# Reshaping a minibinder for a Geothrix hemerythrin family protein

The target is a hemerythrin family protein from Geothrix, possibly a single domain of it: MAFLSWHQRFSVGHAEIDQQHRRLFELVNHFDDVIQMGMPGELPHIVEDIISLGDAHFRFEEGVIQDTGFPRVAEHRKMHAELLDQIRVMQTRLMAGGHVSHKAVVRFLADWLTNHILREDMEYKPYLRT

The starting design is a 66-residue minibinder: LIELIKKANFSPSEWKTLYKIAQKLFMYYFEYADENGGDKDAEKAMDLLLDIKQVAREKMDELERQ

Co-folded model of the target and the binder:
Amino acid sequence: MAFLSWHQRFSVGHAEIDQQHRRLFELVNHFDDVIQMGMPGELPHIVEDIISLGDAHFRFEEGVIQDTGFPRVAEHRKMHAELLDQIRVMQTRLMAGGHVSHKAVVRFLADWLTNHILREDMEYKPYLRT
Amino acid sequence: LIELIKKANFSPSEWKTLYKIAQKLFMYYFEYADENGGDKDAEKAMDLLLDIKQVAREKMDELERQ
């Protein structure tokens, strides 16, 4: 059973954004799988992939919602920037071989991703249909 | 503590603020634990803050459906 399971309730009604959200779910699930397999040396690389895909996804999403006239684009960008900064801190500590709870990291990422999609991204969903 | 938080009569805005505060505090204790060789109290704080974030999220969902 996957750690994060995609459901239709996560859809914002935009095929490319939804696909990018699914790919982020897959990376978080891969992080969890690597923890379960006892292969923590791979975790910094997975976090790097999450940052890279997340950054590209956030820029794409921000461009799409800006074009719709969504009124809180600047606030949305700020939330994205804050998360990426937090994930980069996590990556730096993981690369240094620090004493970090891998379970807490994966819980943090999963919580943020699901909350952001279901609460913050859903606010722009009506604007995509205009 | 979590059971007491669940009984709080916060507005959706207050639950959102709690969520944001818990996220920032999680990062504080994440770095603290790393800098101090895996401090067990800091790790417990991180787990608790994640639980607080989940409660805040669920309460915001509940209040918005009313």

All structures and binding effects described here are computed predictions, not measurements.

The site is mostly helical. The target's V89, M90, V100, A104, V105 and F108 form a nonpolar patch, bordered by R93 at one end and by R107, D111, N115 and R119 toward the other. The binder covers the patch with F26, M27 and F30 from helix 2 and L50 from helix 3, and forms salt bridges around it.

Each trial makes several swaps in the working design, the best so far. Swaps are always in the binder. Residues numbered above 66 are the target's, and lower numbers are the binder's unless stated otherwise.

## Trial 1: Y19→F + E31→T + R57→F

What happens with phenylalanine at 19 and 57, and threonine at 31?

Result: Predicted binding is about the same, so the starting design stays. Both phenylalanines give up polar bonds to the target's D111, and T31 loses the salt bridge to R93. F57 lies against N115 and R119, which may compensate.

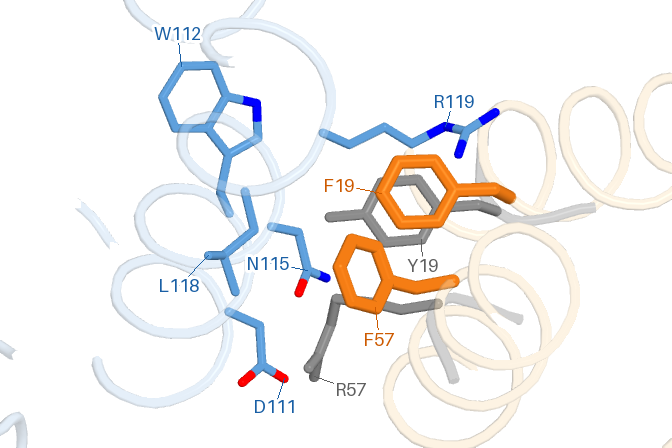
R57→F and Y19→F near target D111, N115 and R119, with old side chains gray, new ones orange and target residues blue. The close-ups each come from a single predicted structure, whose polar contacts are dashed; a bond that most other predictions lack is treated as absent in the text.

## Trial 2: E35→V + D47→T + R57→H

Can valine, threonine and histidine stand in for three charged residues?

Result: The modelled interaction gets much weaker. Salt bridges to the target's R93, R107 and D111 disappear, although H57 rests against T114 and N115. Losing these charge pairs together probably explains the drop.

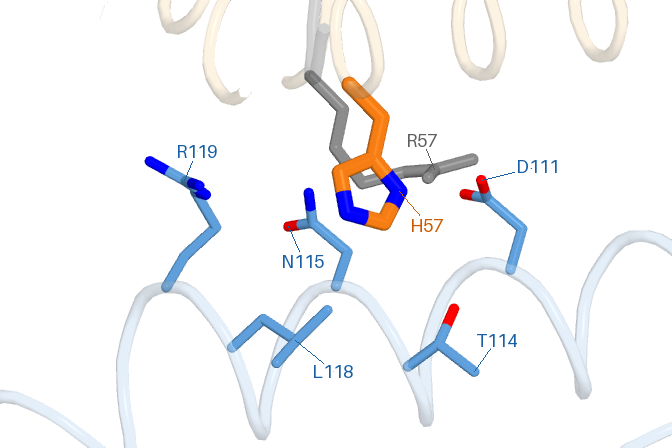
R57→H beside target D111, T114 and N115.

## Trial 3: F26→E + E35→I + D61→W

Suppose position 26 becomes acidic while the acids at 35 and 61 turn hydrophobic: what follows?

Result: This variant is predicted to bind far worse, and it cannot be placed reliably on the target. F26 normally covers M90, A104 and F108, where burying a charge is likely costly. The acids that pair with R93 and R119 are gone too.

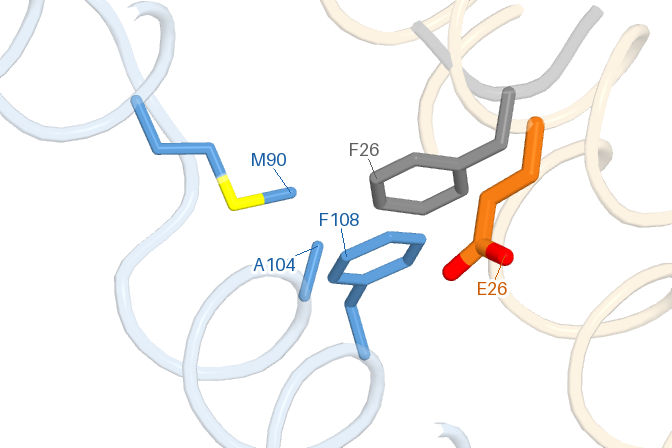
F26→E with target M90, A104 and F108.

## Trial 4: E31→P + D47→Y + D61→P

How do prolines in helices 2 and 3 fare alongside tyrosine at 47?

Result: Predicted binding is far worse, with no dependable arrangement of the complex. The swaps remove acidic partners of the target's R93, R107 and R119. Proline also lacks the backbone NH that holds a helix together, so both helices may be distorted.

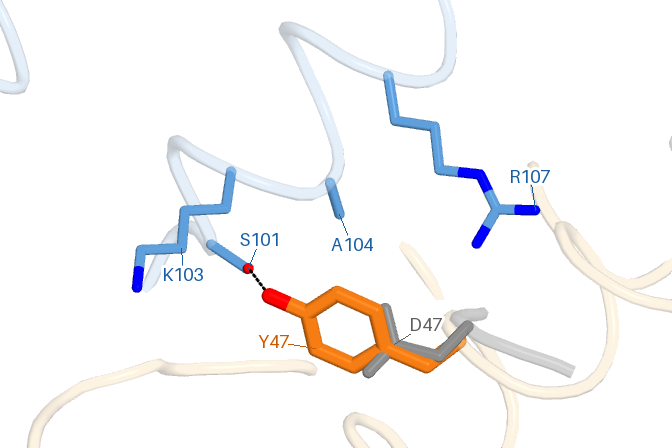
D47→Y near target K103, A104 and R107.

## Trial 5: E35→M + K53→T + R57→K

What do methionine at 35, threonine at 53 and lysine at 57 do?

Result: They make the modelled interaction much weaker. K57 preserves a salt bridge to the target's D111, but T53 offers it only a hydrogen bond, and M35 lets go of R93. The lost charge pairing at 35 and 53 is a plausible cause.

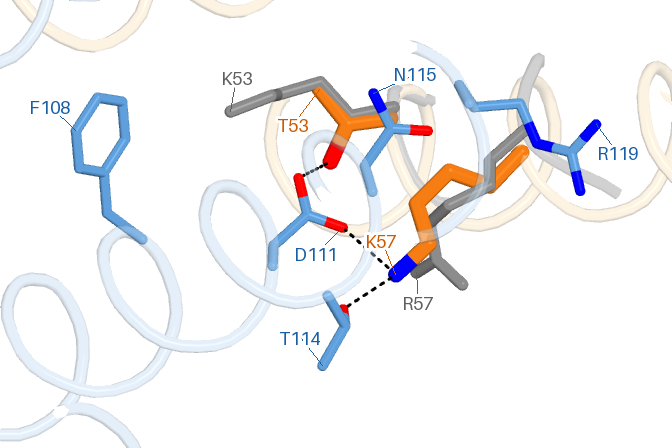
R57→K and K53→T around target D111, T114 and N115.

## Trial 6: Q23→S + K53→E + R57→N

What if 23 and 57 get shorter polar side chains and the charge at 53 is reversed?

Result: The design is predicted to bind worse. The target's D111 loses both salt bridges and now faces the acid E53, which probably repels it. N57 hydrogen-bonds to N115, while S23 loses the bond to Q86.

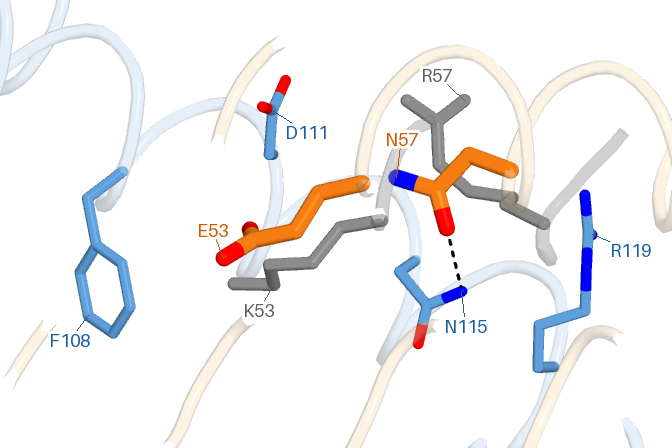
R57→N and K53→E beside target D111 and N115.

## Trial 7: I2→L + Y19→F + Q23→A

Does it matter if 19 and 23 lose their polar groups and helix 1 takes leucine at 2?

Result: The modelled interaction gets weaker. F19 still touches the target's N115 but cannot hydrogen-bond to it or to D111, and A23 leaves Q86 and F108. The salt bridges from K16 and R57 also lapse. Position 2 stays off the interface.

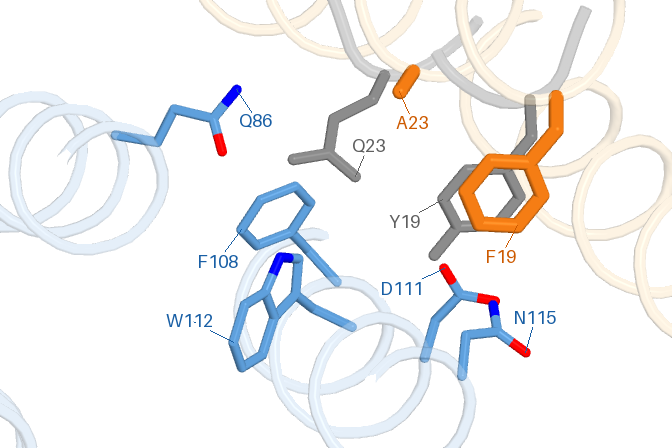
Y19→F and Q23→A with target Q86, F108, D111 and N115.

## Trial 8: F26→W + D34→T + R57→H

How does a larger ring at 26 perform with threonine at 34 and histidine at 57?

Result: Binding is predicted to be worse. W26 meets the same target residues as F26, and H57 trades the D111 salt bridge for contact with L118 and R119. T34 loses both the R93 salt bridge and a hydrogen bond to the H99 backbone. These polar losses, or the ring's bulk, may be responsible.

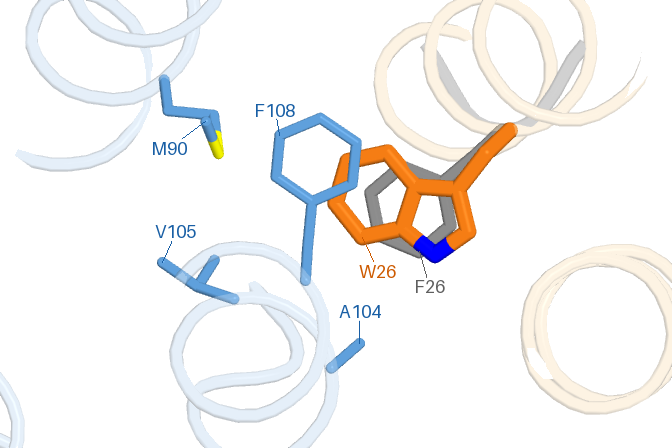
F26→W against target M90, A104 and F108.

## Trial 9: E31→L + E35→D + R57→S

What comes of leucine at 31, a shorter acid at 35 and serine at 57?

Result: The modelled interaction is essentially unchanged, and the swaps are set aside. L31 lies against the target's V89 and R93, D35 keeps the R93 salt bridge, and S57 hydrogen-bonds to N115. The charges of E31 and R57 therefore look replaceable.

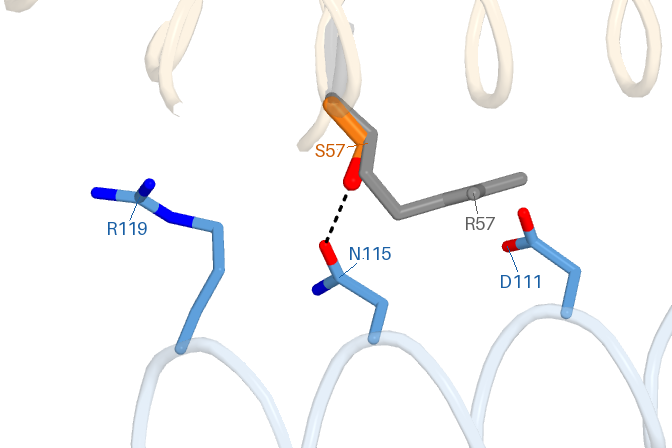
R57→S near target D111, N115 and R119.

## Trial 10: Y19→A + G37→S + D51→L

Where do alanine at 19, serine in the loop at 37 and leucine at 51 lead?

Result: The variant is predicted to bind far worse. A19 no longer reaches the target's D111 or N115, and L51 cannot pair with R107. Position 37 only grazes H99 either way, so the other two swaps are likelier causes.

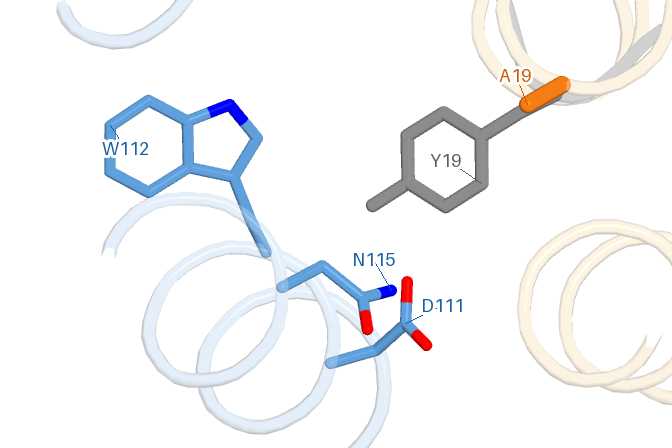
Y19→A opposite target D111, W112 and N115.

## Trial 11: F26→N + F30→Y + D34→E

What happens when 26 and 30 become more polar and the acid at 34 lengthens?

Result: The modelled interaction gets much weaker, and no trustworthy binding position emerges. The original phenylalanines cover the target's M90, V100, A104, V105 and F108. Added polarity probably suits that surface poorly, though no swap can be singled out.

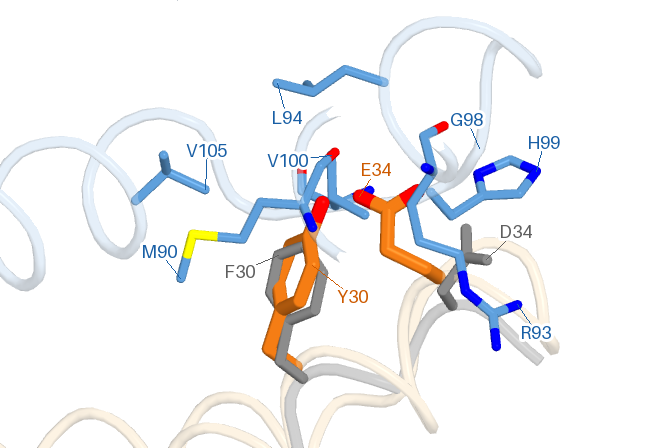
F30→Y and D34→E laid onto the earlier design's pose, near target M90, R93, H99 and V100.

## Trial 12: F30→N + D34→G + L50→R

How does the binder respond to asparagine at 30, glycine at 34 and arginine at 50?

Result: It is predicted to bind far worse, and it docks differently. N30 now meets the target's R23, and R50 pairs with the target's E26. Removing F30 and L50 apparently releases the hold on the nonpolar patch.

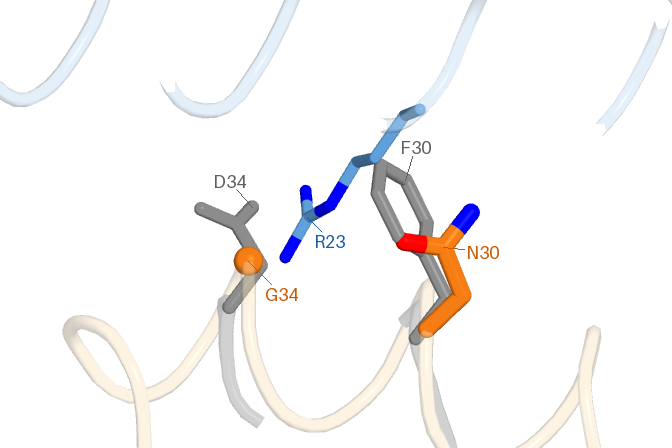
F30→N and D34→G near target R23, with the old binder laid onto the new pose.

## Trial 13: E31→T + E35→D + R57→F

What does combining threonine at 31, aspartate at 35 and phenylalanine at 57 do?

Result: The variant is predicted to bind better and becomes the working design. T31 leans on the target's R93 while D35 keeps its salt bridge there. F57 spreads across N115, L118 and R119, perhaps outweighing the bonds that 19 and 57 lose to D111. Each swap also appears in a neutral trial (1 or 9), so the combination seems to matter.

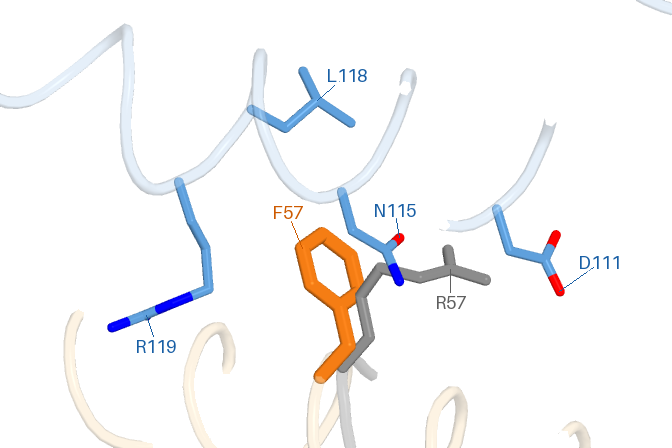
R57→F among target D111, N115, L118 and R119.

## Trial 14: I5→V + Y19→F + K24→R

Do conservative swaps at 5, 19 and 24 shift the new working design?

Result: Predicted binding stays about level, and none is kept. R24 gains a salt bridge to the target's E82, while F19 loses the hydrogen bond to N115 but stays against it. The two effects may cancel or both be small. V5 makes no lasting contact.

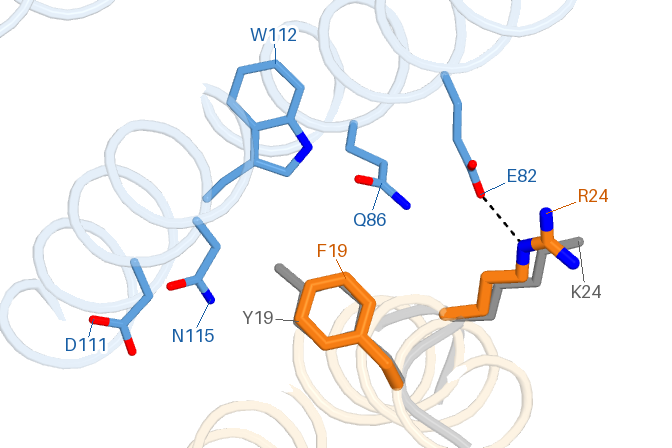
Y19→F and K24→R with target E82 and N115.

## Trial 15: Y19→F + K53→M + Q54→R

What if phenylalanine at 19 comes with methionine at 53 and arginine at 54?

Result: The modelled interaction gets stronger, and all three swaps carry forward. M53 settles against the target's F108, which K53 only brushes. R54 exchanges a hydrogen bond to N115 for a salt bridge to D111, despite the positive R107 nearby, and K16 and K20 gain acidic partners. F19 behaves as in trial 14, suggesting that the gain comes from helix 3.

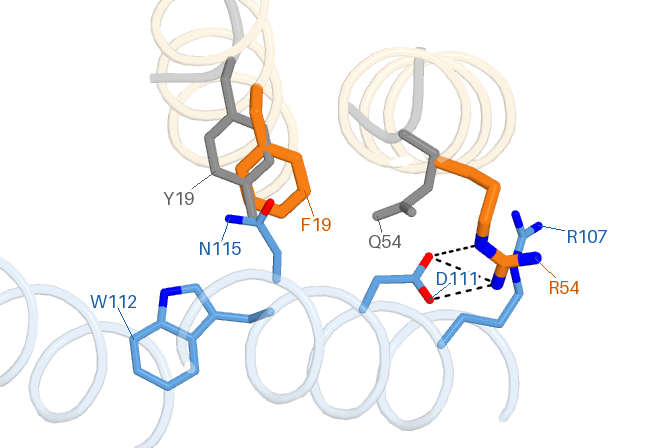
Y19→F and Q54→R near target R107, D111 and N115.

## Trial 16: F26→L + M27→S + M53→N

How does leucine at 26 fare when two methionines become small polar residues?

Result: Binding is predicted to be far worse. L26 keeps only the target's F108, S27 keeps only Q86, and N53 leaves F108. F30 picks up A104 and F108, but the nonpolar patch probably remains too thinly covered.

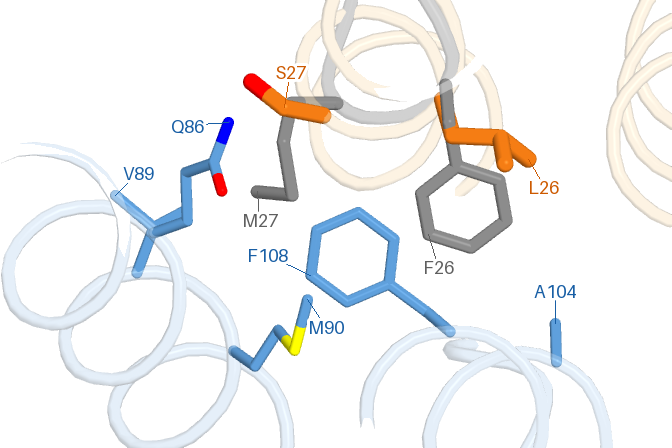
M27→S and F26→L over target Q86, V89, M90 and F108.

## Trial 17: F19→L + F26→Y + L50→W

What changes with leucine at 19, tyrosine at 26 and tryptophan at 50?

Result: The modelled interaction weakens. Y26 hydrogen-bonds to the backbone of the target's A104 but leaves M90, and W50 keeps R107 while losing A104 and F108. L19 still meets N115. The larger side chains may fit the patch less snugly.

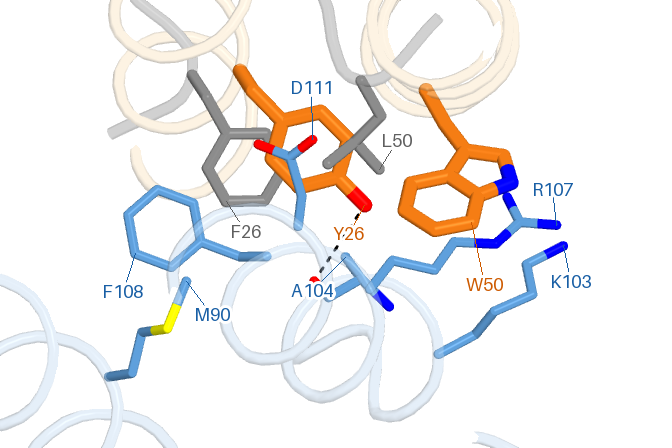
F26→Y and L50→W around target M90, A104, R107 and F108.

## Trial 18: K16→R + F19→Y + D35→E

What follows when 19 and 35 revert to their starting residues and 16 becomes arginine?

Result: This design is predicted to bind far worse. R16 pairs with the target's E75 instead of E123 and retains E120, while Y19 and E35 keep their partners. K20 loses E120 and T31 loses R93, but such modest changes do not explain so large a drop.

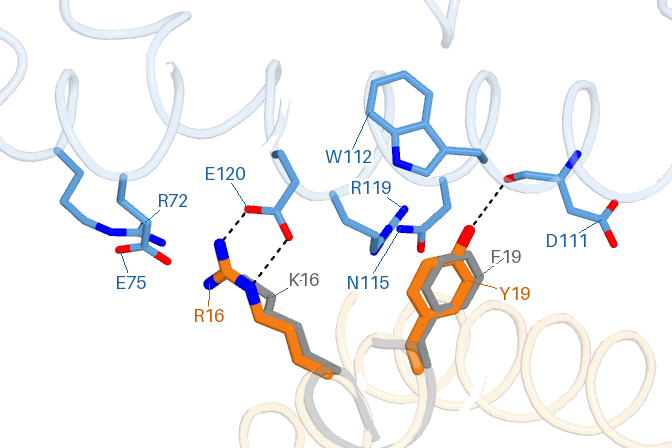
K16→R and F19→Y near target E75, N115 and E120.

## Trial 19: P12→H + Q23→A + K24→R

What do histidine at 12, alanine at 23 and arginine at 24 do along helix 2?

Result: The modelled interaction gets stronger, making this the working design. R24 lies along the target's E82 as well as keeping the salt bridge. A23 retains F108 but gives up Q86 and W112, and H12 only skims R119. Elsewhere, R54 is no longer close to R107, possibly easing repulsion. Q23→A and K24→R also occur in trials 7 and 14 without a gain, so no single swap earns the credit.

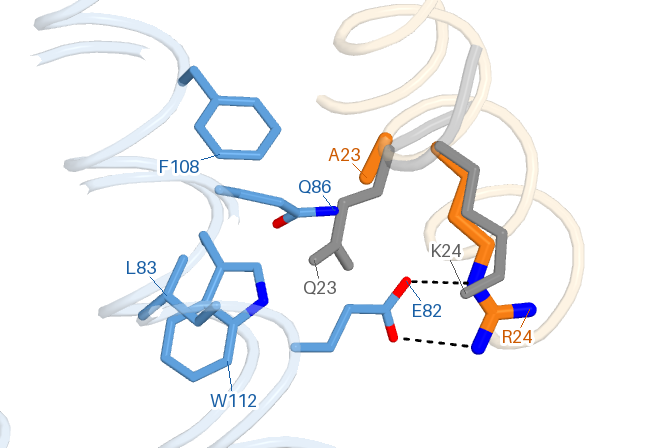
Q23→A and K24→R beside target E82, Q86 and F108.

## The final design

The best design overall comes from trial 19: LIELIKKANFSHSEWKTLFKIAARLFMYYFTYADDNGGDKDAEKAMDLLLDIMRVAFEKMDELERQ

It carries P12→H + Y19→F + Q23→A + K24→R + E31→T + E35→D + K53→M + Q54→R + R57→F, and is predicted to bind far better than the start, with a confidently modelled interface.

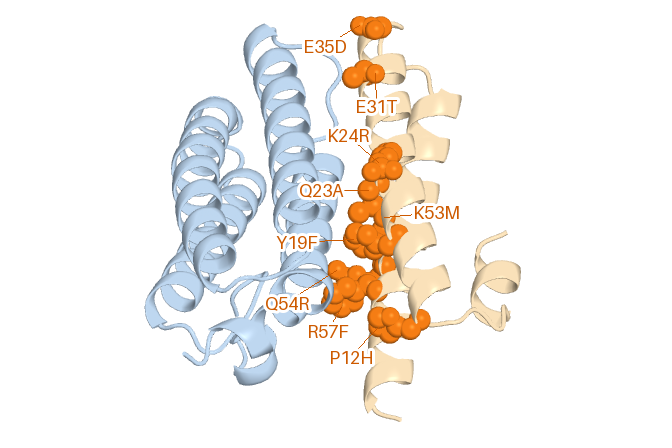
The final complex, with the target pale blue, the binder pale orange and side chains that differ from the start as orange spheres.

## What this target wants

The predictions favor a hydrophobic center: binder F26, M27, F30, L50 and M53 over the target's patch around M90, A104 and F108. Beside it, phenylalanines at 19 and 57 suit the surface around N115, and alanine can suffice at 23.

Around the rim, they favor complementary charges. Aspartates at 34 and 35 meet the target's R93, D51 meets R107, and D61 and E64 meet R119. Basic side chains at 16 and 20 pair with E120, at 24 with E82, and at 54 with D111.

They disfavor polar or oversized replacements in the center, prolines within the contacting stretches of helix, an acid facing D111, and nonpolar residues at 35. Because the swaps come in groups, each of these preferences is an inference that may depend on the neighboring residues.